Interviewer: The target is ribosomal RNA small subunit methyltransferase G from Oscillospiraceae.

Target sequence: MLPDFELCCSDFHSAGLILTRELYGKLEKYAEFLVNYNEKVNLTAITEPVEVLRKHFIDSIIMSQQVDIPENSAIIDVGTGAGFPSVPLKLYRPDIRLTLLDSLNKRIDFLRQLCDILEIEAEFIHGRAEDVSKMPEYREKYDFSCARAVANMALLSELCIPFVRVGGSFIAMKGPNEDISLGENAVHILGGTLASVVEYDLFDEKRRIVNVKKISQTPSKYPRNSSQIKKKTL

Starting minibinder: DDELERELASLYDELYFIMMRLQERGYLTDDDRDRLARLRRRARKMARNPRFRNRAKSFLRQVRAVLEEAAR

Predicted starting complex, target first:
């Protein structure tokens, strides 16, 4: 399902990463299971082998080179879908303590089976981010929250920042076109600051990683309920 | 620090070529193992700089993964 090992190694190397046979084997299982499952449950539009390698796996793992992630960091992936970015990151960094959050039960079912196949541990949460982050056991309990989604920065920030402990970070993986500064007010209201926006090349694409540093607690009224969020972003 | 960024890139380049030799031969030579030991020492020195500590530890994790692959 993936390209041969040597091509995959070369692509990893150009991204500043190392691909072992063990990791390649797990990524092959991931790709095969994802593409087969995708026939029944729409998880991704990207199923071509080289595109899966580059746009899903390498793009996900490259976070480990662009963000300083301490050993044994607790990370929640908000709206994780098919497990991007955090499942490939967990394969590359097995020490990460991973939580996978998605509002669609069919996606959580996929992720449970995937993690079993890949022999990795994760916590799975079926729920809306704006509901889950109000629960004491999840609110401000993570070193990092992350998301790879098309939603605007203000919306993602309200969904993701409340999970992050003071001193941690929310990491947003974005394409090149959104004006990230338009989310700055929302970030500040939620207790964060835009610490960096790093642009990088992912082969023939421009990508960005946005680091929001959590500098104070999120006020208890945030996140707002789903209706309020849909009506107007912060 | 541009100098440490170039050093880190060099560490990854050197590890990549050792890994490719492992894949071609099926084993690491004594010279390969000596090179890995030097890479580990260079990464440990880099880890003394707080800005590079976690990235150096990440590199050391990859050296361990290559050695584990060689032991199979």
């Amino acid at each position: 399902m993936l390209p041969d090992f040597e091509l995959c190694c070369s692509d990893f190397h150009s991204a500043g990463l190392i691909l072992t046979r063990e990791l390649y084997g797990k990524l092959e299982k991931y790709a095969e299971f994802l593409v087969n499952y995708n026939e029944k449950v729409n998880l991704t539009a990207i199923t071509e082998p080289v595109e899966v390698l580059r746009k899903h796996f390498i793009d996900s793992i490259i976070m480990s080179q662009q963000v300083d992630i301490p050993e044994n960091s607790a990370i929640i992936d908000v709206g994780t879908g098919a497990g991007f970015p955090s499942v490939p990151l967990k394969l590359y960094r097995p020490d990460i303590r991973l939580t996978l959050l998605d509002s669609l039960n069919k996606r959580i079912d996929f992720l449970r089976q995937l993690c079993d196949i890949l022999e990795i541990e994760a916590e799975f949460i079926h729920g809306r981010a704006e509901d889950v982050s109000k629960m004491p056991e999840y609110r401000e309990k993570y070193d990092f929250s992350c998301a790879r989604a098309v939603a605007n920065m203000a919306l993602l920030s309200e969904l993701c920042i409340p999970f992050v402990r003071v001193g941690g970070s929310f990491i947003a993986m974005k394409g090149p076109n959104e004006d990230i500064s338009l989310g700055e007010n929302a970030v500040h209201i939620l207790g964060g600051t835009l610490a960096s926006v790093v642009e990088y090349d992912l082969f023939d694409e421009k990508r960005r990683i946005v680091n929001v540093k959590k500098i104070s607690q999120t006020p208890s009224k945030y996140p707002r309920n789903s209706s309020q969020i849909k009506k107007k972003t912060l | 620090d541009d100098e440490l960024e170039r050093e880190l890139a060099s560490l990854y380049d050197e590890l990549y070529f050792i890994m490719m030799r492992l894949q071609e031969r099926g084993y690491l030579t004594d010279d390969d193992r000596d090179r890995l030991a030097r890479l580990r020492r260079r990464a440990r020195k880099m880890a003394r700089n707080p800005r590079f500590r976690n990235r150096a530890k990440s590199f050391l994790r990859q050296v361990r993964a290559v050695l584990e692959e060689a032991a199979r």

Designer: All structures and binding outcomes here are computer predictions, not measurements.

Interviewer: Is changing the binder's leucine 15 to arginine likely to harm binding?

Designer: Yes, the predicted loss is large. Leu15, in the binder's first helix, rests against target Ile18. The mutant has no reliable placement, perhaps because a charge suits that greasy contact poorly.

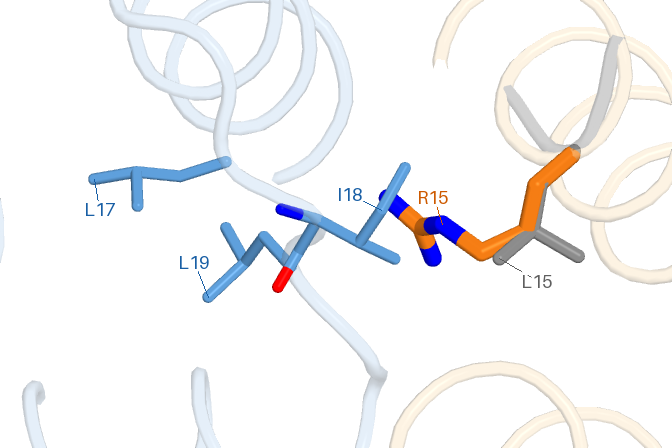
Leucine 15 to arginine, overlaid on the earlier pose near target Leu17, Ile18 and Leu19, with the old side chain gray, the new orange and the target blue. Only one of the repeated predictions is pictured each time, with dashes for its possible hydrogen bonds; the discussion ignores those that don't recur across predictions.

Interviewer: Tell me whether tyrosine 12 to isoleucine, with glutamine 62 to serine, affects binding.

Designer: Predicted binding improves greatly, making this the current lead. Position 12 gives up a hydrogen bond to target Gln65 but still touches Ile18. Position 62, in the binder's third helix, trades target Tyr92 for Ile18. Smaller side chains may fit around Ile18 more closely, though neither change is tested alone.

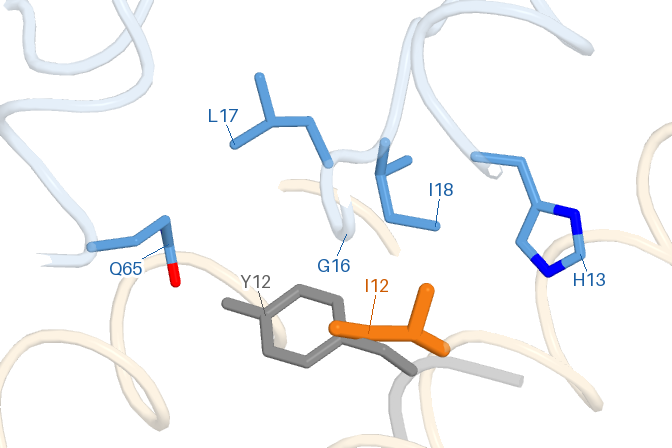
Tyrosine 12 to isoleucine, near target Ile18 and Gln65.

Interviewer: Are glutamate 24 to arginine, asparagine 54 to alanine and valine 66 to tyrosine favourable together?

Designer: Yes, modelled binding improves, and all three carry forward. Tyr66 makes new contacts, hydrogen-bonding to the target's Leu19 backbone and lying against Thr20. Ala54 loses hydrogen bonds to target Asp68 and Ile69, while position 24 has no lasting contact either way. Tyr66 plausibly helps, but the credit is shared.

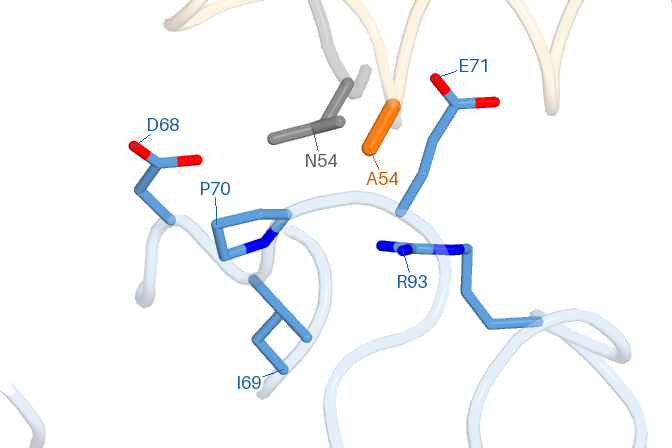
Asparagine 54 to alanine, near target Asp68 and Ile69.

Interviewer: Would alanine 65 to glycine plus glutamate 69 to phenylalanine be harmful?

Designer: Yes, predicted binding is far weaker. Gly65 loses alanine's contact with target Thr20 and may loosen the helix. Phe69 still touches target Arg21 but cannot form glutamate's salt bridge.

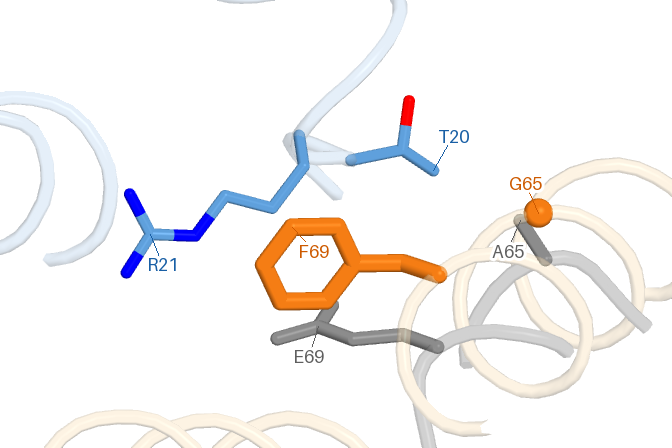
Alanine 65 to glycine and glutamate 69 to phenylalanine, near target Thr20 and Arg21.

Interviewer: Do lysine 57 to glutamate and glutamate 69 to lysine affect binding?

Designer: Modelled binding weakens sharply, leaving no dependable pose. In the current lead, Lys57 pairs with target Glu71, and Glu69 with target Arg21. Reversing both charges probably turns two attractions into repulsions.

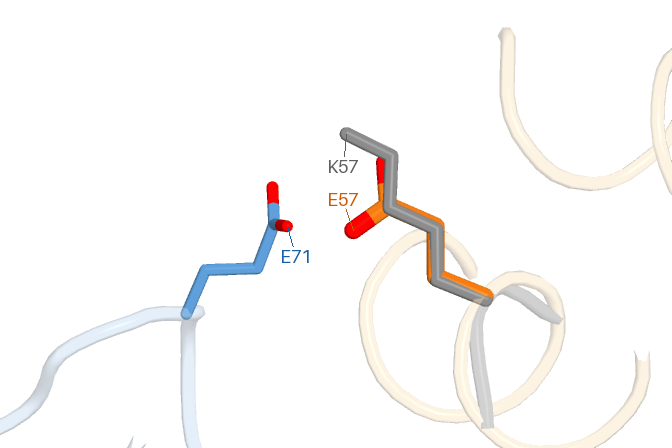
Lysine 57 to glutamate, overlaid on the earlier pose near target Glu71.

Interviewer: Is aspartate 13 to isoleucine, with arginine 53 to isoleucine, favourable?

Designer: No, it is predicted to be much worse, and the mutant's position is uncertain. Isoleucine cannot replace Asp13's hydrogen bond to target His13. Arg53 only grazes target Glu71, but its charge may matter too.

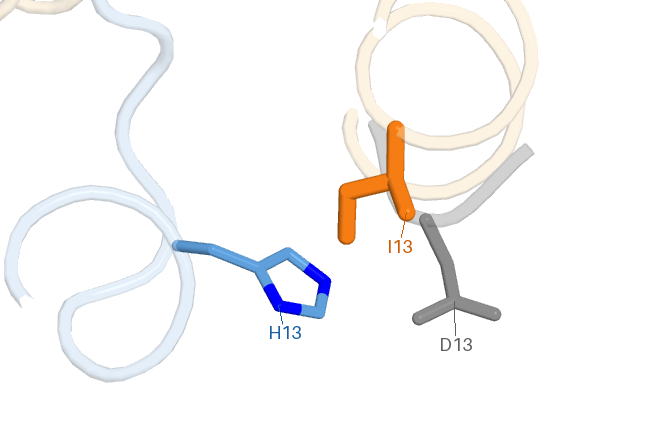
Aspartate 13 to isoleucine, overlaid on the earlier pose near target His13.

Interviewer: Are isoleucine 12 to valine, arginine 55 to glutamine and alanine 65 to leucine likely to hurt?

Designer: Yes, predicted binding falls. The shorter Val12 keeps target Ile18 but loses Gly16, and Gln55 loses arginine's contact with target Gln65. Leu65 keeps target Thr20 and adds Glu22, apparently without compensating.

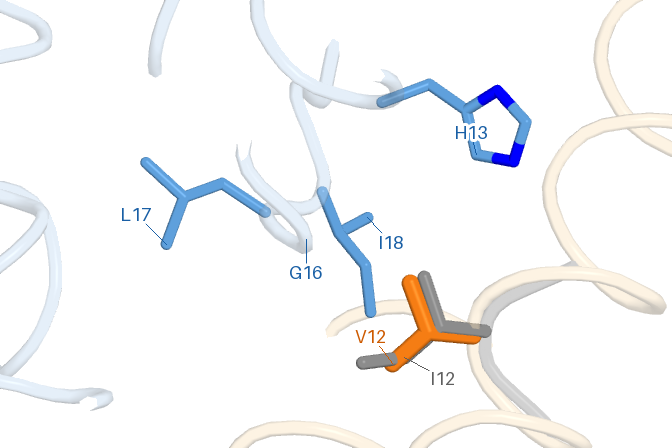
Isoleucine 12 to valine, near target Gly16 and Ile18.

Interviewer: Tell me what isoleucine 12 to valine does alongside arginine 55 to isoleucine and lysine 57 to glutamine.

Designer: Expected binding drops steeply, with no convincing pose. The replaced residues touch target Gly16, Ile18, Gln65 and Glu71. Neutral Gln57 cannot keep the Glu71 salt bridge, which may contribute.

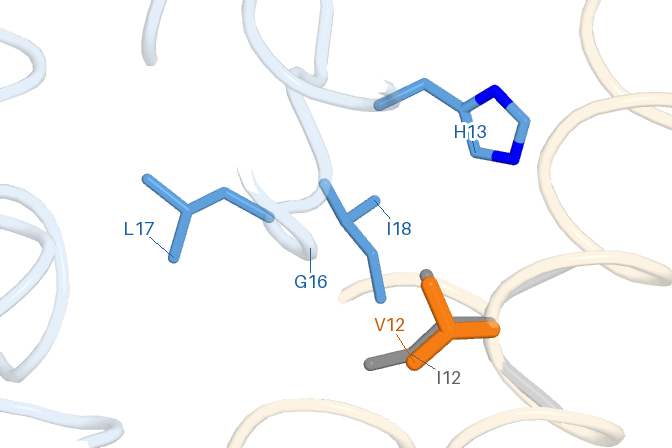
Isoleucine 12 to valine, overlaid on the earlier pose near target Gly16 and Ile18.

Interviewer: Is phenylalanine 59 to tyrosine favourable?

Designer: It is predicted to be about neutral, so the current lead stays. Either ring sits against target Ile18, and the added hydroxyl seems to offer nothing.

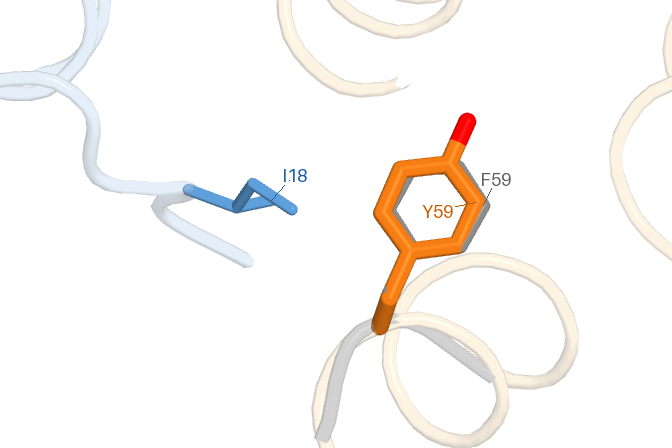
Phenylalanine 59 to tyrosine, near target Ile18.

Interviewer: Is isoleucine 12 to methionine likely to be harmful?

Designer: Yes, computed binding is weaker. Met12 keeps target Ile18 and swaps Gly16 for Leu17, while binder Phe59 loses its own contact with Ile18. Isoleucine's compact, branched shape seems to fit better than a long, flexible chain.

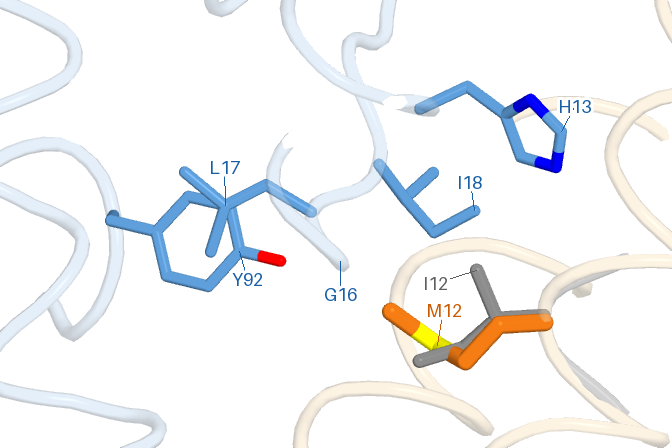
Isoleucine 12 to methionine, near target Gly16, Leu17 and Ile18.

Interviewer: Does alanine 54 to leucine, with phenylalanine 59 to tyrosine, affect binding?

Designer: Predicted binding weakens greatly. Tyr59 still meets target Ile18 and is neutral alone, which points to Leu54. It presses on target Pro70 and Glu71, which alanine only brushes. Binder Lys57 stops packing against Glu71 and binder Ile12 leaves target Gly16, so the bulk may shift the binder.

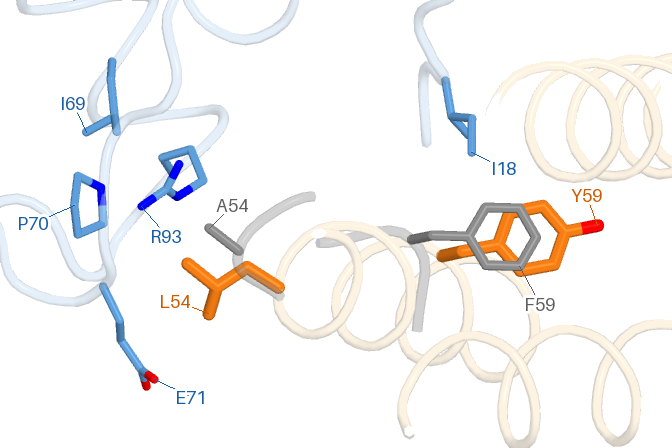
Alanine 54 to leucine and phenylalanine 59 to tyrosine, near target Ile18, Pro70 and Glu71.

Interviewer: Would lysine 57 to arginine be favourable?

Designer: The prediction is essentially unchanged, and lysine stays. Both lie against target Glu71 and form the salt bridge, suggesting either positive side chain serves.

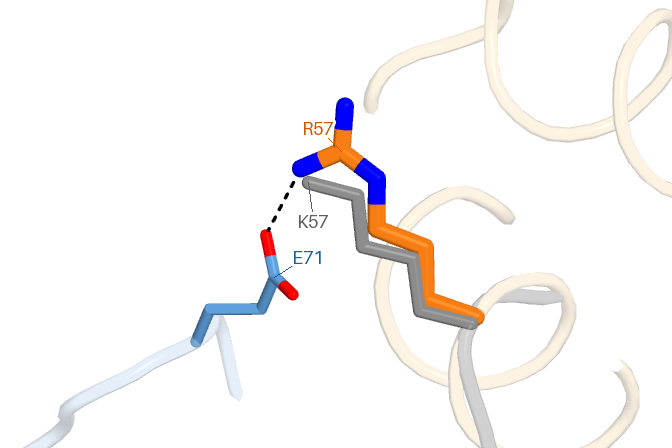
Lysine 57 to arginine, near target Glu71.

Interviewer: Is serine 58 to valine likely to harm binding?

Designer: No, it is predicted to help, and this mutant becomes the current lead. Serine hardly reaches target Tyr92 and Arg93, whereas valine nestles against both, probably filling a gap with nonpolar surface. Binder Arg53 also settles against target Glu71.

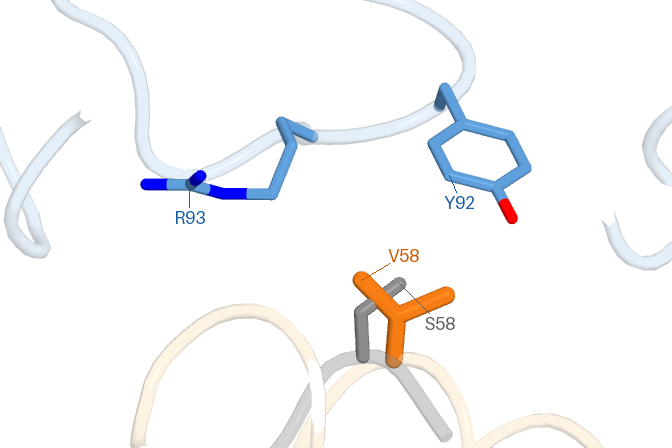
Serine 58 to valine, near target Tyr92 and Arg93.

Interviewer: Tell me whether tyrosine 16 to histidine, arginine 55 to tyrosine and arginine 61 to tyrosine affect binding.

Designer: Modelled binding becomes far weaker. His16 keeps target Cys9 and His13 but loses Ser10. Tyr55 trades a hydrogen bond to target Gln65 for ones to the Ser64 and Val67 backbone. Position 61, previously skimming target Tyr92 through Pro94, hydrogen-bonds to Glu22. The new bonds seem not to offset the losses.

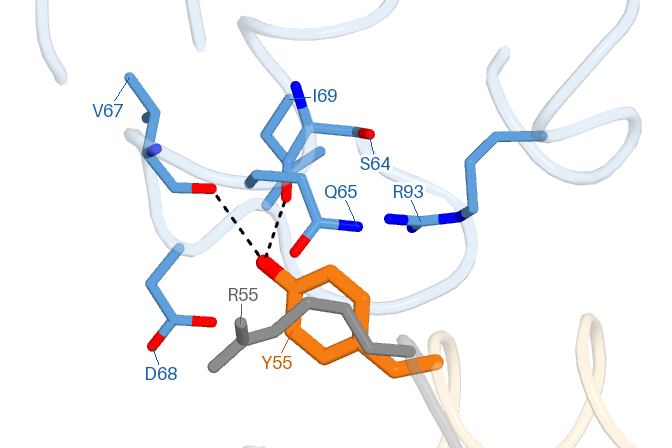
Arginine 55 to tyrosine, near target Ser64, Gln65 and Val67.

Interviewer: Are isoleucine 12 to tryptophan and glutamine 23 to leucine favourable?

Designer: No, they are strongly unfavourable in the prediction, which finds no trustworthy pose. Tryptophan may crowd target Gly16 and Ile18. Gln23 touches target Phe5 and hydrogen-bonds to Arg21, a bond leucine's side chain cannot make.

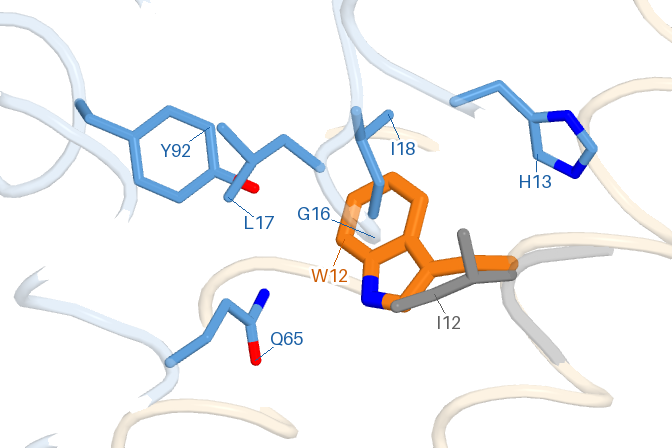
Isoleucine 12 to tryptophan, overlaid on the earlier pose near target Gly16 and Ile18.

Interviewer: Is arginine 55 to glutamate likely to be harmful?

Designer: Yes, the predicted loss is large. Arg55 lies against target Gln65 and hydrogen-bonds to it, while glutamate merely grazes Ser64 and Gln65. Binder Arg53 also loses its packing against target Glu71. Arginine's reach and charge may both matter.

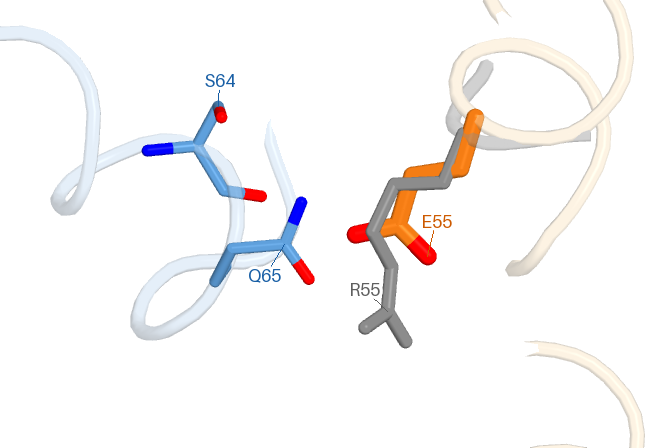
Arginine 55 to glutamate, near target Ser64 and Gln65.

Interviewer: Which design is best overall?

Designer: The serine 58 to valine mutant, which also carries Ile12, Arg24, Ala54, Ser62 and Tyr66. It is predicted to bind far better than the start, with a confidently modelled interface.

Final sequence: DDELERELASLIDELYFIMMRLQRRGYLTDDDRDRLARLRRRARKMARNPRFRARAKVFLRSVRAYLEEAAR

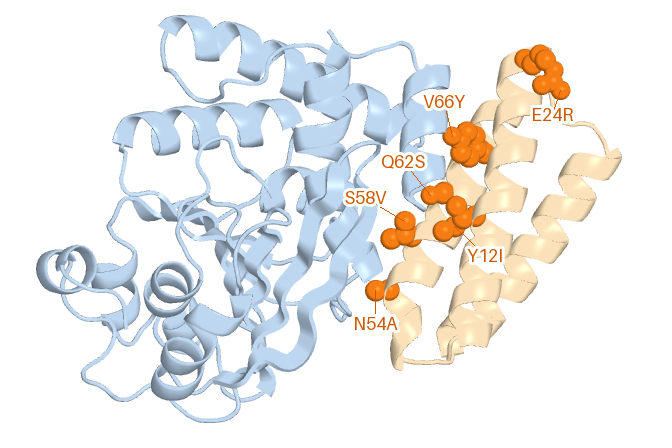
The final complex, with the target pale blue, the binder pale orange and side chains differing from the start as orange spheres.

Interviewer: What does this target want from a binder?

Designer: The predictions favour enclosing target Ile18 with the binder's Ile12, Leu15, small Ser62 and phenylalanine or tyrosine at 59. They favour Val58 against target Tyr92 and Arg93, and Arg55 reaching target Gln65.

Charges are best matched, with lysine or arginine at 57 facing target Glu71, and Glu69 facing target Arg21. With less certainty, since they change only in groups, the predictions support Asp13 and Tyr16 by target His13, Gln23 by target Arg21, and Ala65 and Tyr66 by target Thr20.

They argue against a charge at binder position 15, a longer or bulkier residue at 12, leucine at 54, replacing Arg55 and reversing the salt-bridge charges.